# Designing a nanobody against a mycobacterial MmpS protein

Target, an MmpS family transport accessory protein from Mycobacterium, or one domain of it: MADRPLLPPSSETIRYQVNGSPGVAAYLNYAIDYTQQYQTNVPLPWTKEFTVPPGQVYVLSAQSSGTGSITCTISIDGKVVSNMTSTGTPARAACSH

Starting nanobody (VHH): QVQLVESGGGLVQPGGSLRLSCVASGFTSDRYVMNWFRQAPGKEREFVAGVIALFDVSYYADSVKGRFTVSRDDAKNTVYLQMNSLKPEDTGVYYCKREDLGSSDDLWGQGTQVTVSS

The site is mostly strand surface. It includes the target's Tyr27, Asn29, Gln36, Tyr38, Val59, Ser61 to Gln63, Arg92 and Ala94 to Ser96, with Tyr34 and Val57 in loops. Numbering is sequential along each chain and follows no antibody scheme.

All structures and binding outcomes here are computed, not measured. Each step mutates the parent sequence, meaning the best design so far, and is compared with it.

## Step 1

Q: What does Y59S do in CDR2?

A: It brings a large predicted loss. The binder's Tyr59 hydrogen-bonds to target Gln36 and packs against target Val57 and Val59. The variant cannot be placed reliably, but serine is probably too short to cover these valines.

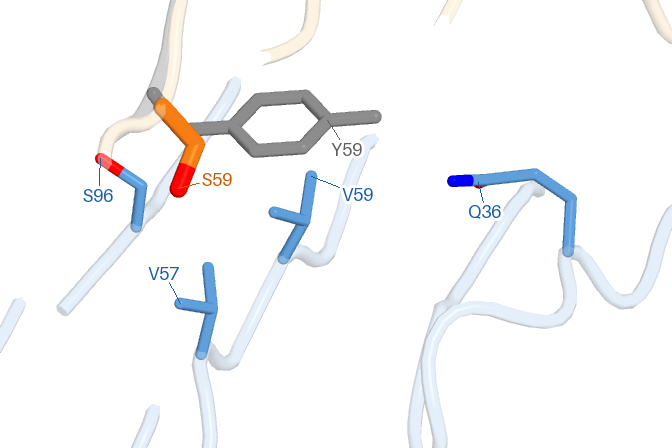
Y59S laid onto the parent's pose near target Gln36, Val57 and Val59, with the old side chain gray, the new one orange and target residues blue. Each close-up shows one of several predicted models, with close polar atoms joined by dashes; the text goes by what most predictions agree on, which may be fewer bonds.

## Step 2

Q: How do F55N in CDR2 and L101I in CDR3 fare together?

A: The pair is computed to be unfavorable. The binder's Phe55 lies across target Ser61, Ala62, Gln63 and Arg92, while its Leu101 meets target Tyr38. Polar asparagine or β-branched isoleucine could spoil this packing, but the variant's pose is uncertain and neither is tested alone.

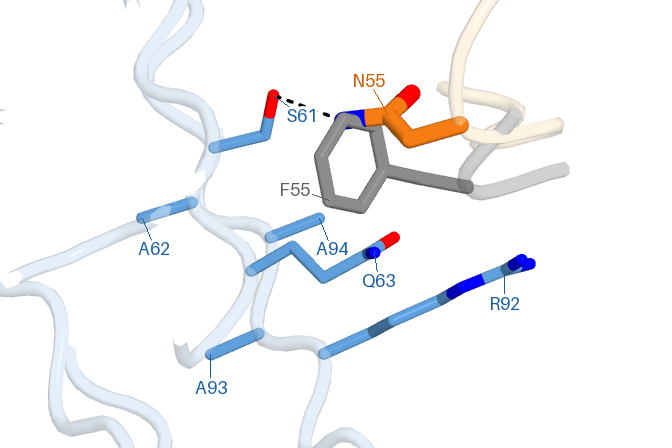
F55N beside target Ser61, Ala62, Gln63 and Arg92.

## Step 3

Q: What follows from V33R in CDR1 with E99D in CDR3?

A: They are predicted to be strongly deleterious. Both original residues rest against target Gln36, and no dependable pose emerges without them. Arginine may crowd the spot, or aspartate may fall short of it.

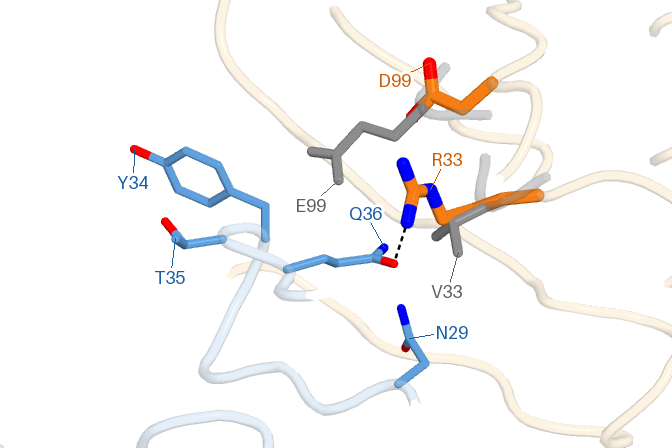
V33R and E99D around target Tyr34, Thr35 and Gln36.

## Step 4

Q: What happens with F55Y and V57Y, both in CDR2?

A: The result is a predicted loss. Binder position 55 gains a hydroxyl near target Ser61 to Gln63, and a ring replaces the valine touching target Ala94. With no reliable pose, their effects cannot be separated.

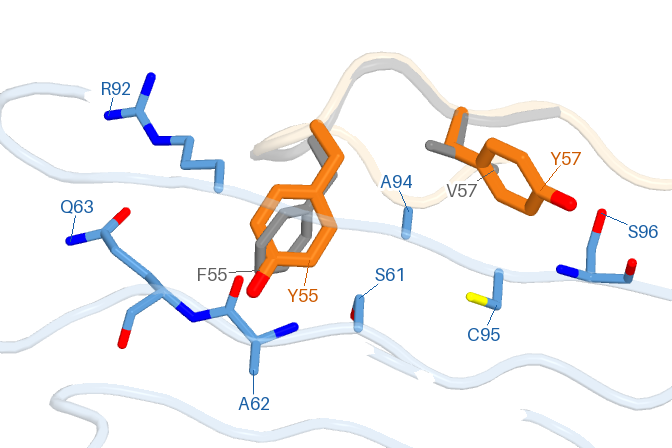
F55Y and V57Y laid onto the parent's pose near target Ser61, Gln63 and Ala94.

## Step 5

Q: How does N35L in CDR1 combine with L101K?

A: The combination is computed to be unfavorable. The binder's Asn35 only grazes target Tyr34 and Gln36, whereas its Leu101 packs against target Tyr38. Removing a polar group at the former or adding charge at the latter could be responsible; the modelled pose is too uncertain to tell.

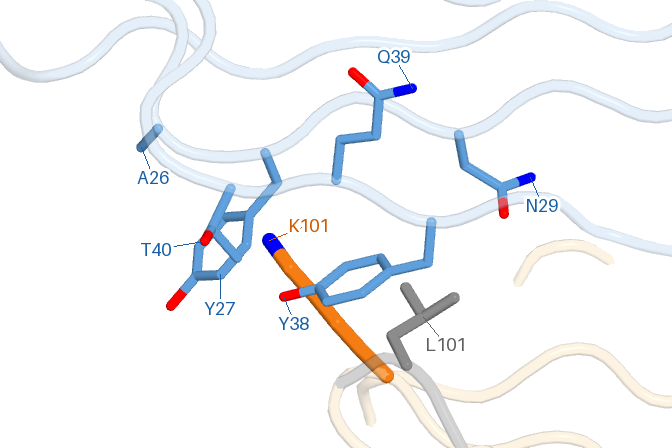
L101K laid onto the parent's pose near target Tyr27, Asn29 and Tyr38.

## Step 6

Q: What is the effect of M34T in CDR1?

A: It gives a large predicted gain and enters the parent sequence. Neither methionine nor threonine touches the target consistently. Elsewhere, binder Ile52 now meets target Gln36, and binder Val57 reaches target Val59. Position 34 usually points into a nanobody's core, so the mutation may act by repositioning nearby loops.

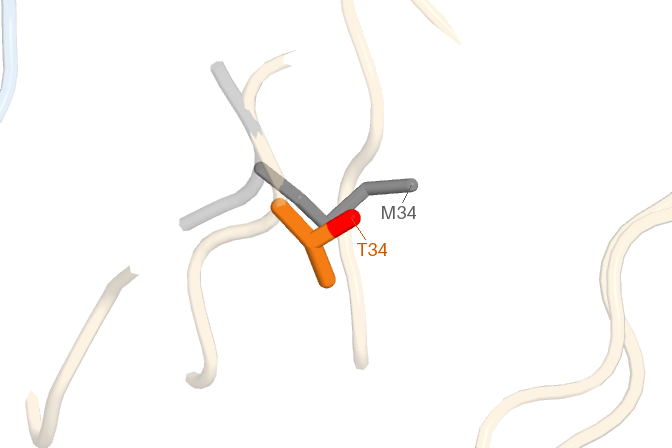
M34T, with no target residue close enough to draw.

## Step 7

Q: What does V57F do?

A: It is predicted to be beneficial and is carried forward. The binder's valine touches target Val59 and Ala94; phenylalanine extends along target Ala94, Cys95 and Ser96. These small residues plausibly leave room for a flat ring.

The neighbors adjust too. Binder Ile52 moves from target Gln36 to target Val59, and binder Leu54 and Phe55 gain contact with target Arg92. Binder Tyr59 loses its hydrogen bond to target Gln36, which therefore seems dispensable.

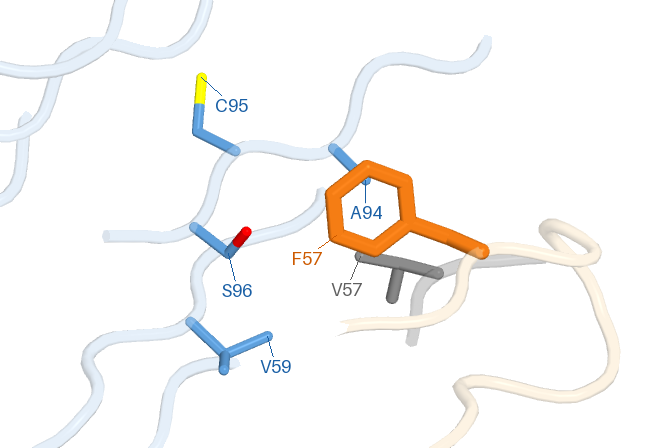
V57F beside target Val59, Ala94, Cys95 and Ser96.

## Step 8

Q: How does F57Y compare?

A: It is predicted to be neutral, so Phe57 stays. Tyrosine keeps the ring's packing and hydrogen-bonds to the side chain and backbone of target Ser96. These bonds may only repay the cost of taking the hydroxyl out of water.

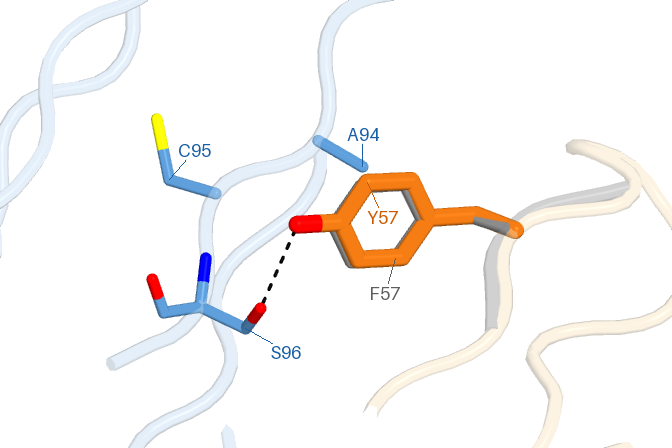
F57Y beside target Ala94, Cys95 and Ser96.

## Step 9

Q: What comes of R31K in CDR1?

A: There is essentially no predicted change, and Arg31 remains. Arginine packs against target Tyr27 and hydrogen-bonds to it and to target Tyr38. Lysine keeps only the packing, suggesting that a long, positively charged side chain matters more than those bonds.

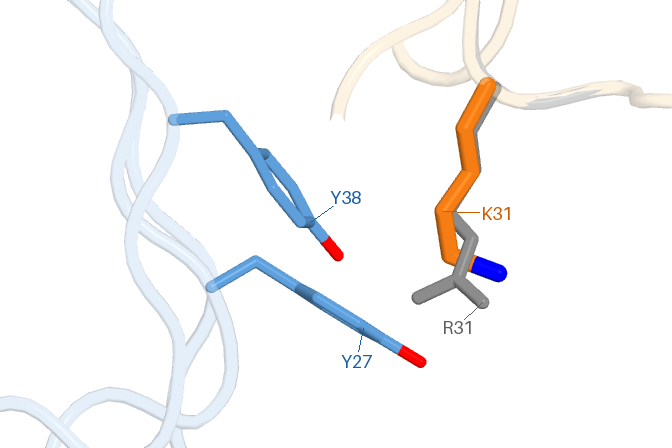
R31K beside target Tyr27 and Tyr38.

## Step 10

Q: How does L54P fare in CDR2?

A: It is computed to be highly unfavorable. The binder's leucine rests on target Arg92, but proline makes no lasting contact. Binder Ile52 also leaves target Val59, and binder Phe55 trades target Ala93 for Gln63. Proline's constrained backbone may distort the loop.

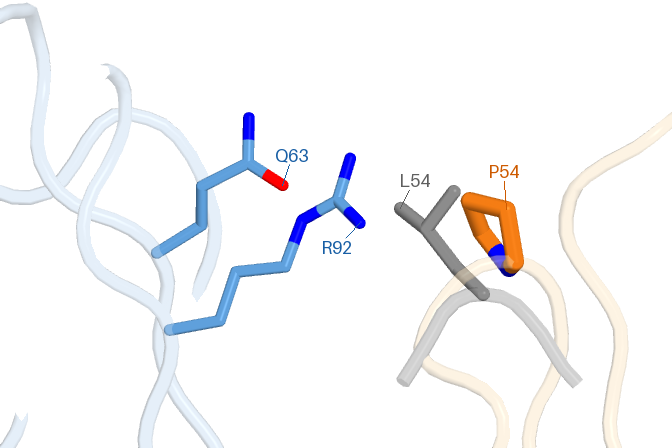
L54P near target Gln63 and Arg92.

## Step 11

Q: What do R31L and V33Y do together?

A: A large predicted loss follows. Binder Leu31 gives up arginine's contacts with target Tyr27 and Tyr38. Binder Tyr33 still touches target Gln36, but CDR2 shifts, losing contacts with target Val59, Arg92 and Ala93. Either the shorter, uncharged leucine or the bulky tyrosine could be the cause.

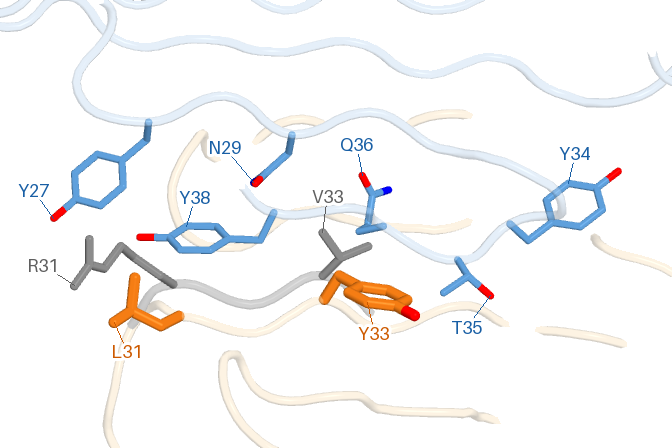
R31L and V33Y near target Tyr27, Gln36 and Tyr38.

## Step 12

Q: What is the outcome of F57W?

A: It is predicted to be severely deleterious. The binder's phenylalanine fits along target Ala94 to Ser96, but the tryptophan variant has no trustworthy pose. A patch that accepts phenylalanine or tyrosine may be too small for a fused ring system.

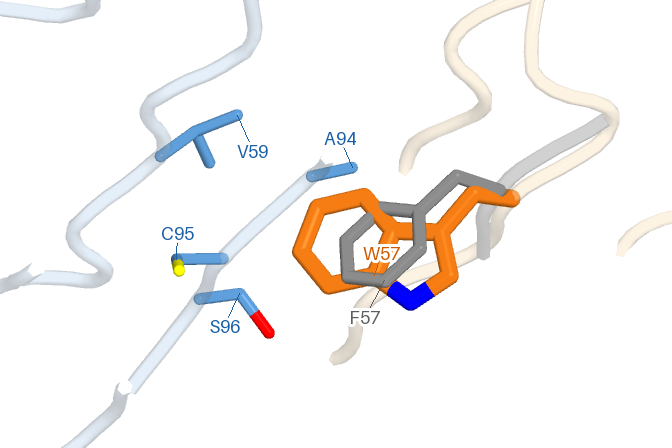
F57W near target Val59, Ala94, Cys95 and Ser96.

## Step 13

Q: What does V33T do?

A: It is computed to be very unfavorable. Threonine has nearly valine's shape and still packs against target Gln36. However, binder Arg31 loses its hydrogen bond to target Tyr38 and binder Leu54 leaves target Arg92, while new hydrogen bonds form elsewhere. These exchanges do not clearly explain the loss; burying a hydroxyl in place of a methyl may be the cost.

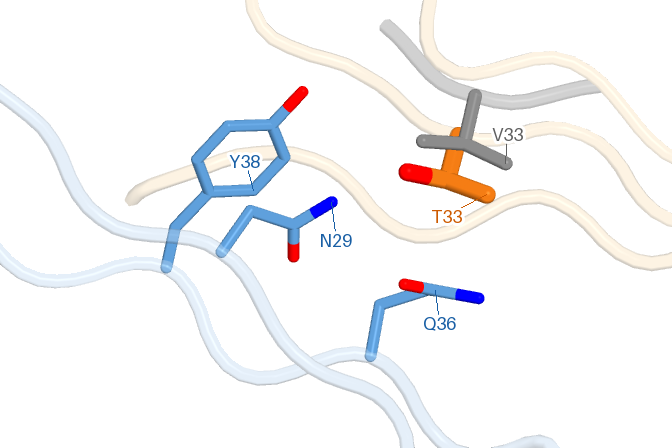
V33T near target Asn29, Gln36 and Tyr38.

## Step 14

Q: How does F55T turn out?

A: The predicted loss is large. The binder's phenylalanine covers target Ser61, Ala62, Arg92 and Ala93, whereas threonine just brushes Ser61. Binder Leu54 also loses target Arg92. This patch appears to need a broad nonpolar face.

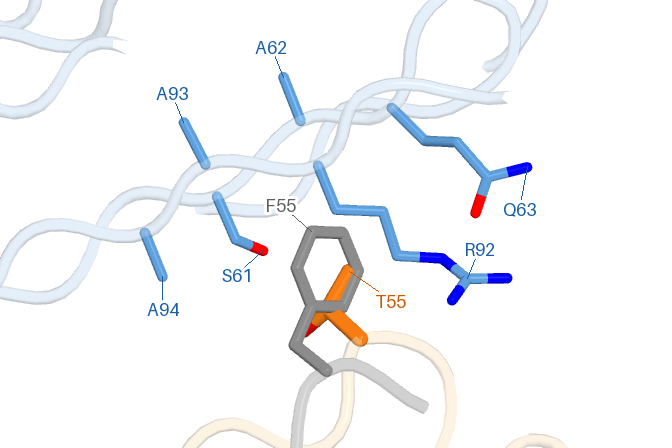
F55T near target Ser61, Ala62, Arg92 and Ala93.

## Step 15

Q: What happens with N35T?

A: It is predicted to be deleterious. The binder's light contact with target Tyr34 and Gln36 disappears, and its Ile52 leaves target Val59. Binder Lys97 gains a hydrogen bond to the backbone of target Tyr34, and binder Tyr59 meets target Val57, without making up the difference. Threonine may lack the reach this position needs.

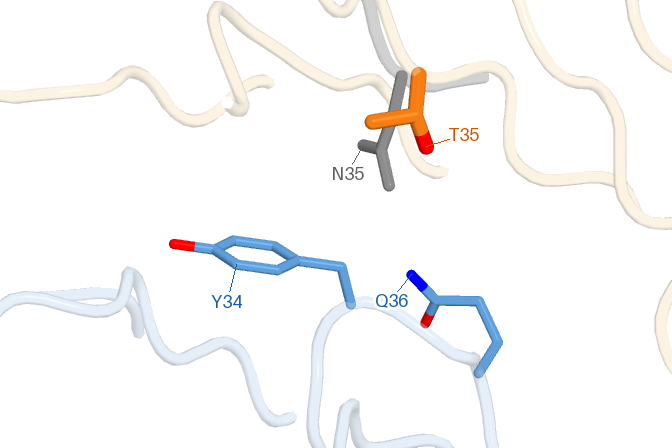
N35T near target Tyr34 and Gln36.

## Step 16

Q: How do N35Q and I52S, in CDR1 and CDR2, fare together?

A: They are computed to be favorable, and both join the parent sequence. Binder Gln35, one methylene longer than asparagine, hydrogen-bonds to the backbone of target Tyr34. Binder Ser52 gives up isoleucine's contact with target Val59, which binder Phe57 now touches. Binder Leu54 and Phe55 leave target Arg92, so that contact appears optional. Added reach and reduced crowding are both plausible explanations, as neither mutation is tested alone.

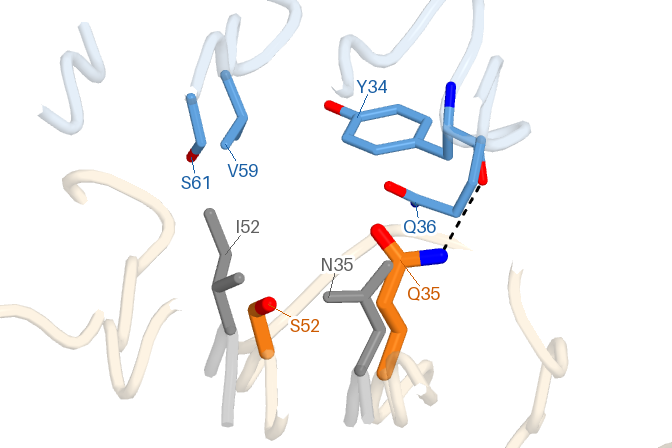
N35Q and I52S near target Tyr34, Gln36 and Val59.

## Step 17

Q: What does F57Y do in this parent sequence?

A: It is again predicted to be neutral, and Phe57 is retained. Both rings cover target Val59 and Ala94 to Ser96. Tyrosine's hydrogen bonds to target Ser96 return without an advantage, suggesting that the ring does the work.

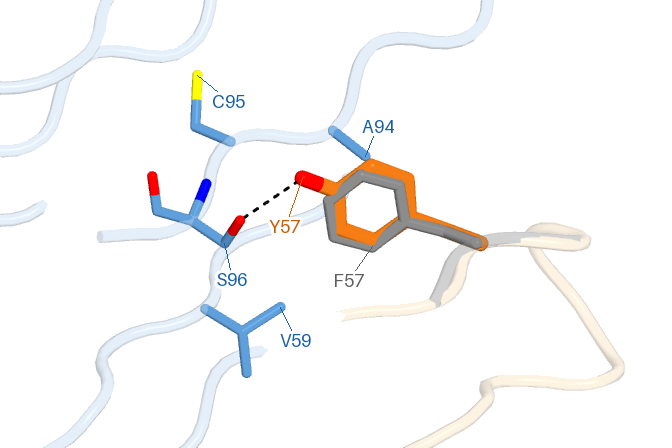
F57Y beside target Val59, Ala94, Cys95 and Ser96.

## Step 18

Q: What is the effect of Y59P?

A: It is predicted to be strongly deleterious. The binder's Tyr59 packs against target Val59, and the proline variant has no convincing pose. Like serine, proline removes the aromatic ring, and it may also disturb the binder's strand.

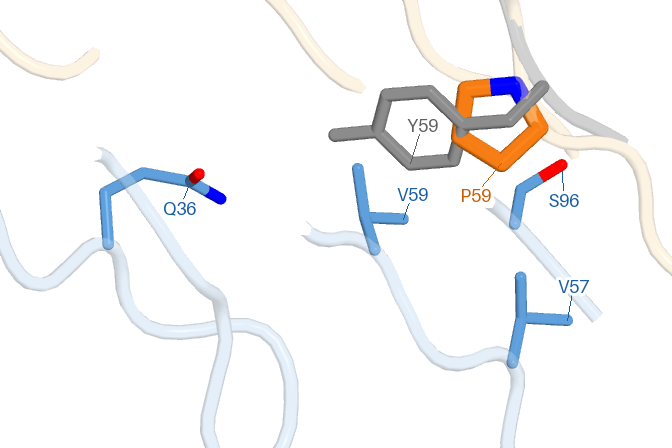
Y59P laid onto the parent's pose near target Gln36, Val57 and Val59.

## The resulting design

The best design comes from step 16 and carries M34T, N35Q, I52S and V57F. It shows a large predicted gain over the start, and its interface is modelled with confidence.

Final sequence: QVQLVESGGGLVQPGGSLRLSCVASGFTSDRYVTQWFRQAPGKEREFVAGVSALFDFSYYADSVKGRFTVSRDDAKNTVYLQMNSLKPEDTGVYYCKREDLGSSDDLWGQGTQVTVSS

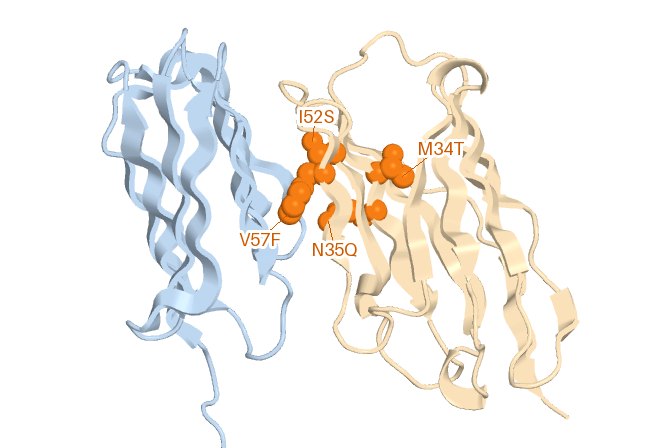
The final complex, with the target pale blue, the binder pale orange and the side chains that differ from the start as orange spheres.

## What this target wants

The predictions favor aromatic rings in CDR2, laid across the target's strands. Binder Phe55 covers target Tyr27 and Ser61 to Gln63. Phenylalanine or tyrosine at binder position 57 covers target Val59 and Ala94 to Ser96, and binder Tyr59 also meets target Val59.

Around target Gln36, they favor small, nonpolar valine at binder position 33. Beside target Tyr27, arginine or lysine serves at binder position 31. Threonine is favored at binder position 34, apparently indirectly, and Gln35 with Ser52 is favored as a pair.

The binder's Leu54 and Leu101 pack against target Tyr38, and its Glu99 hydrogen-bonds to the backbone of target Gln36, though positions 99 and 101 are never changed alone. Its framework Phe37 and Phe47, never varied, pack against target Tyr34.

In the binder, the predictions argue against proline at 54 or 59, serine at 59, threonine at 33, 35 or 55, and tryptophan at 57. Overall, they favor well-sized nonpolar packing over extra hydrogen bonds.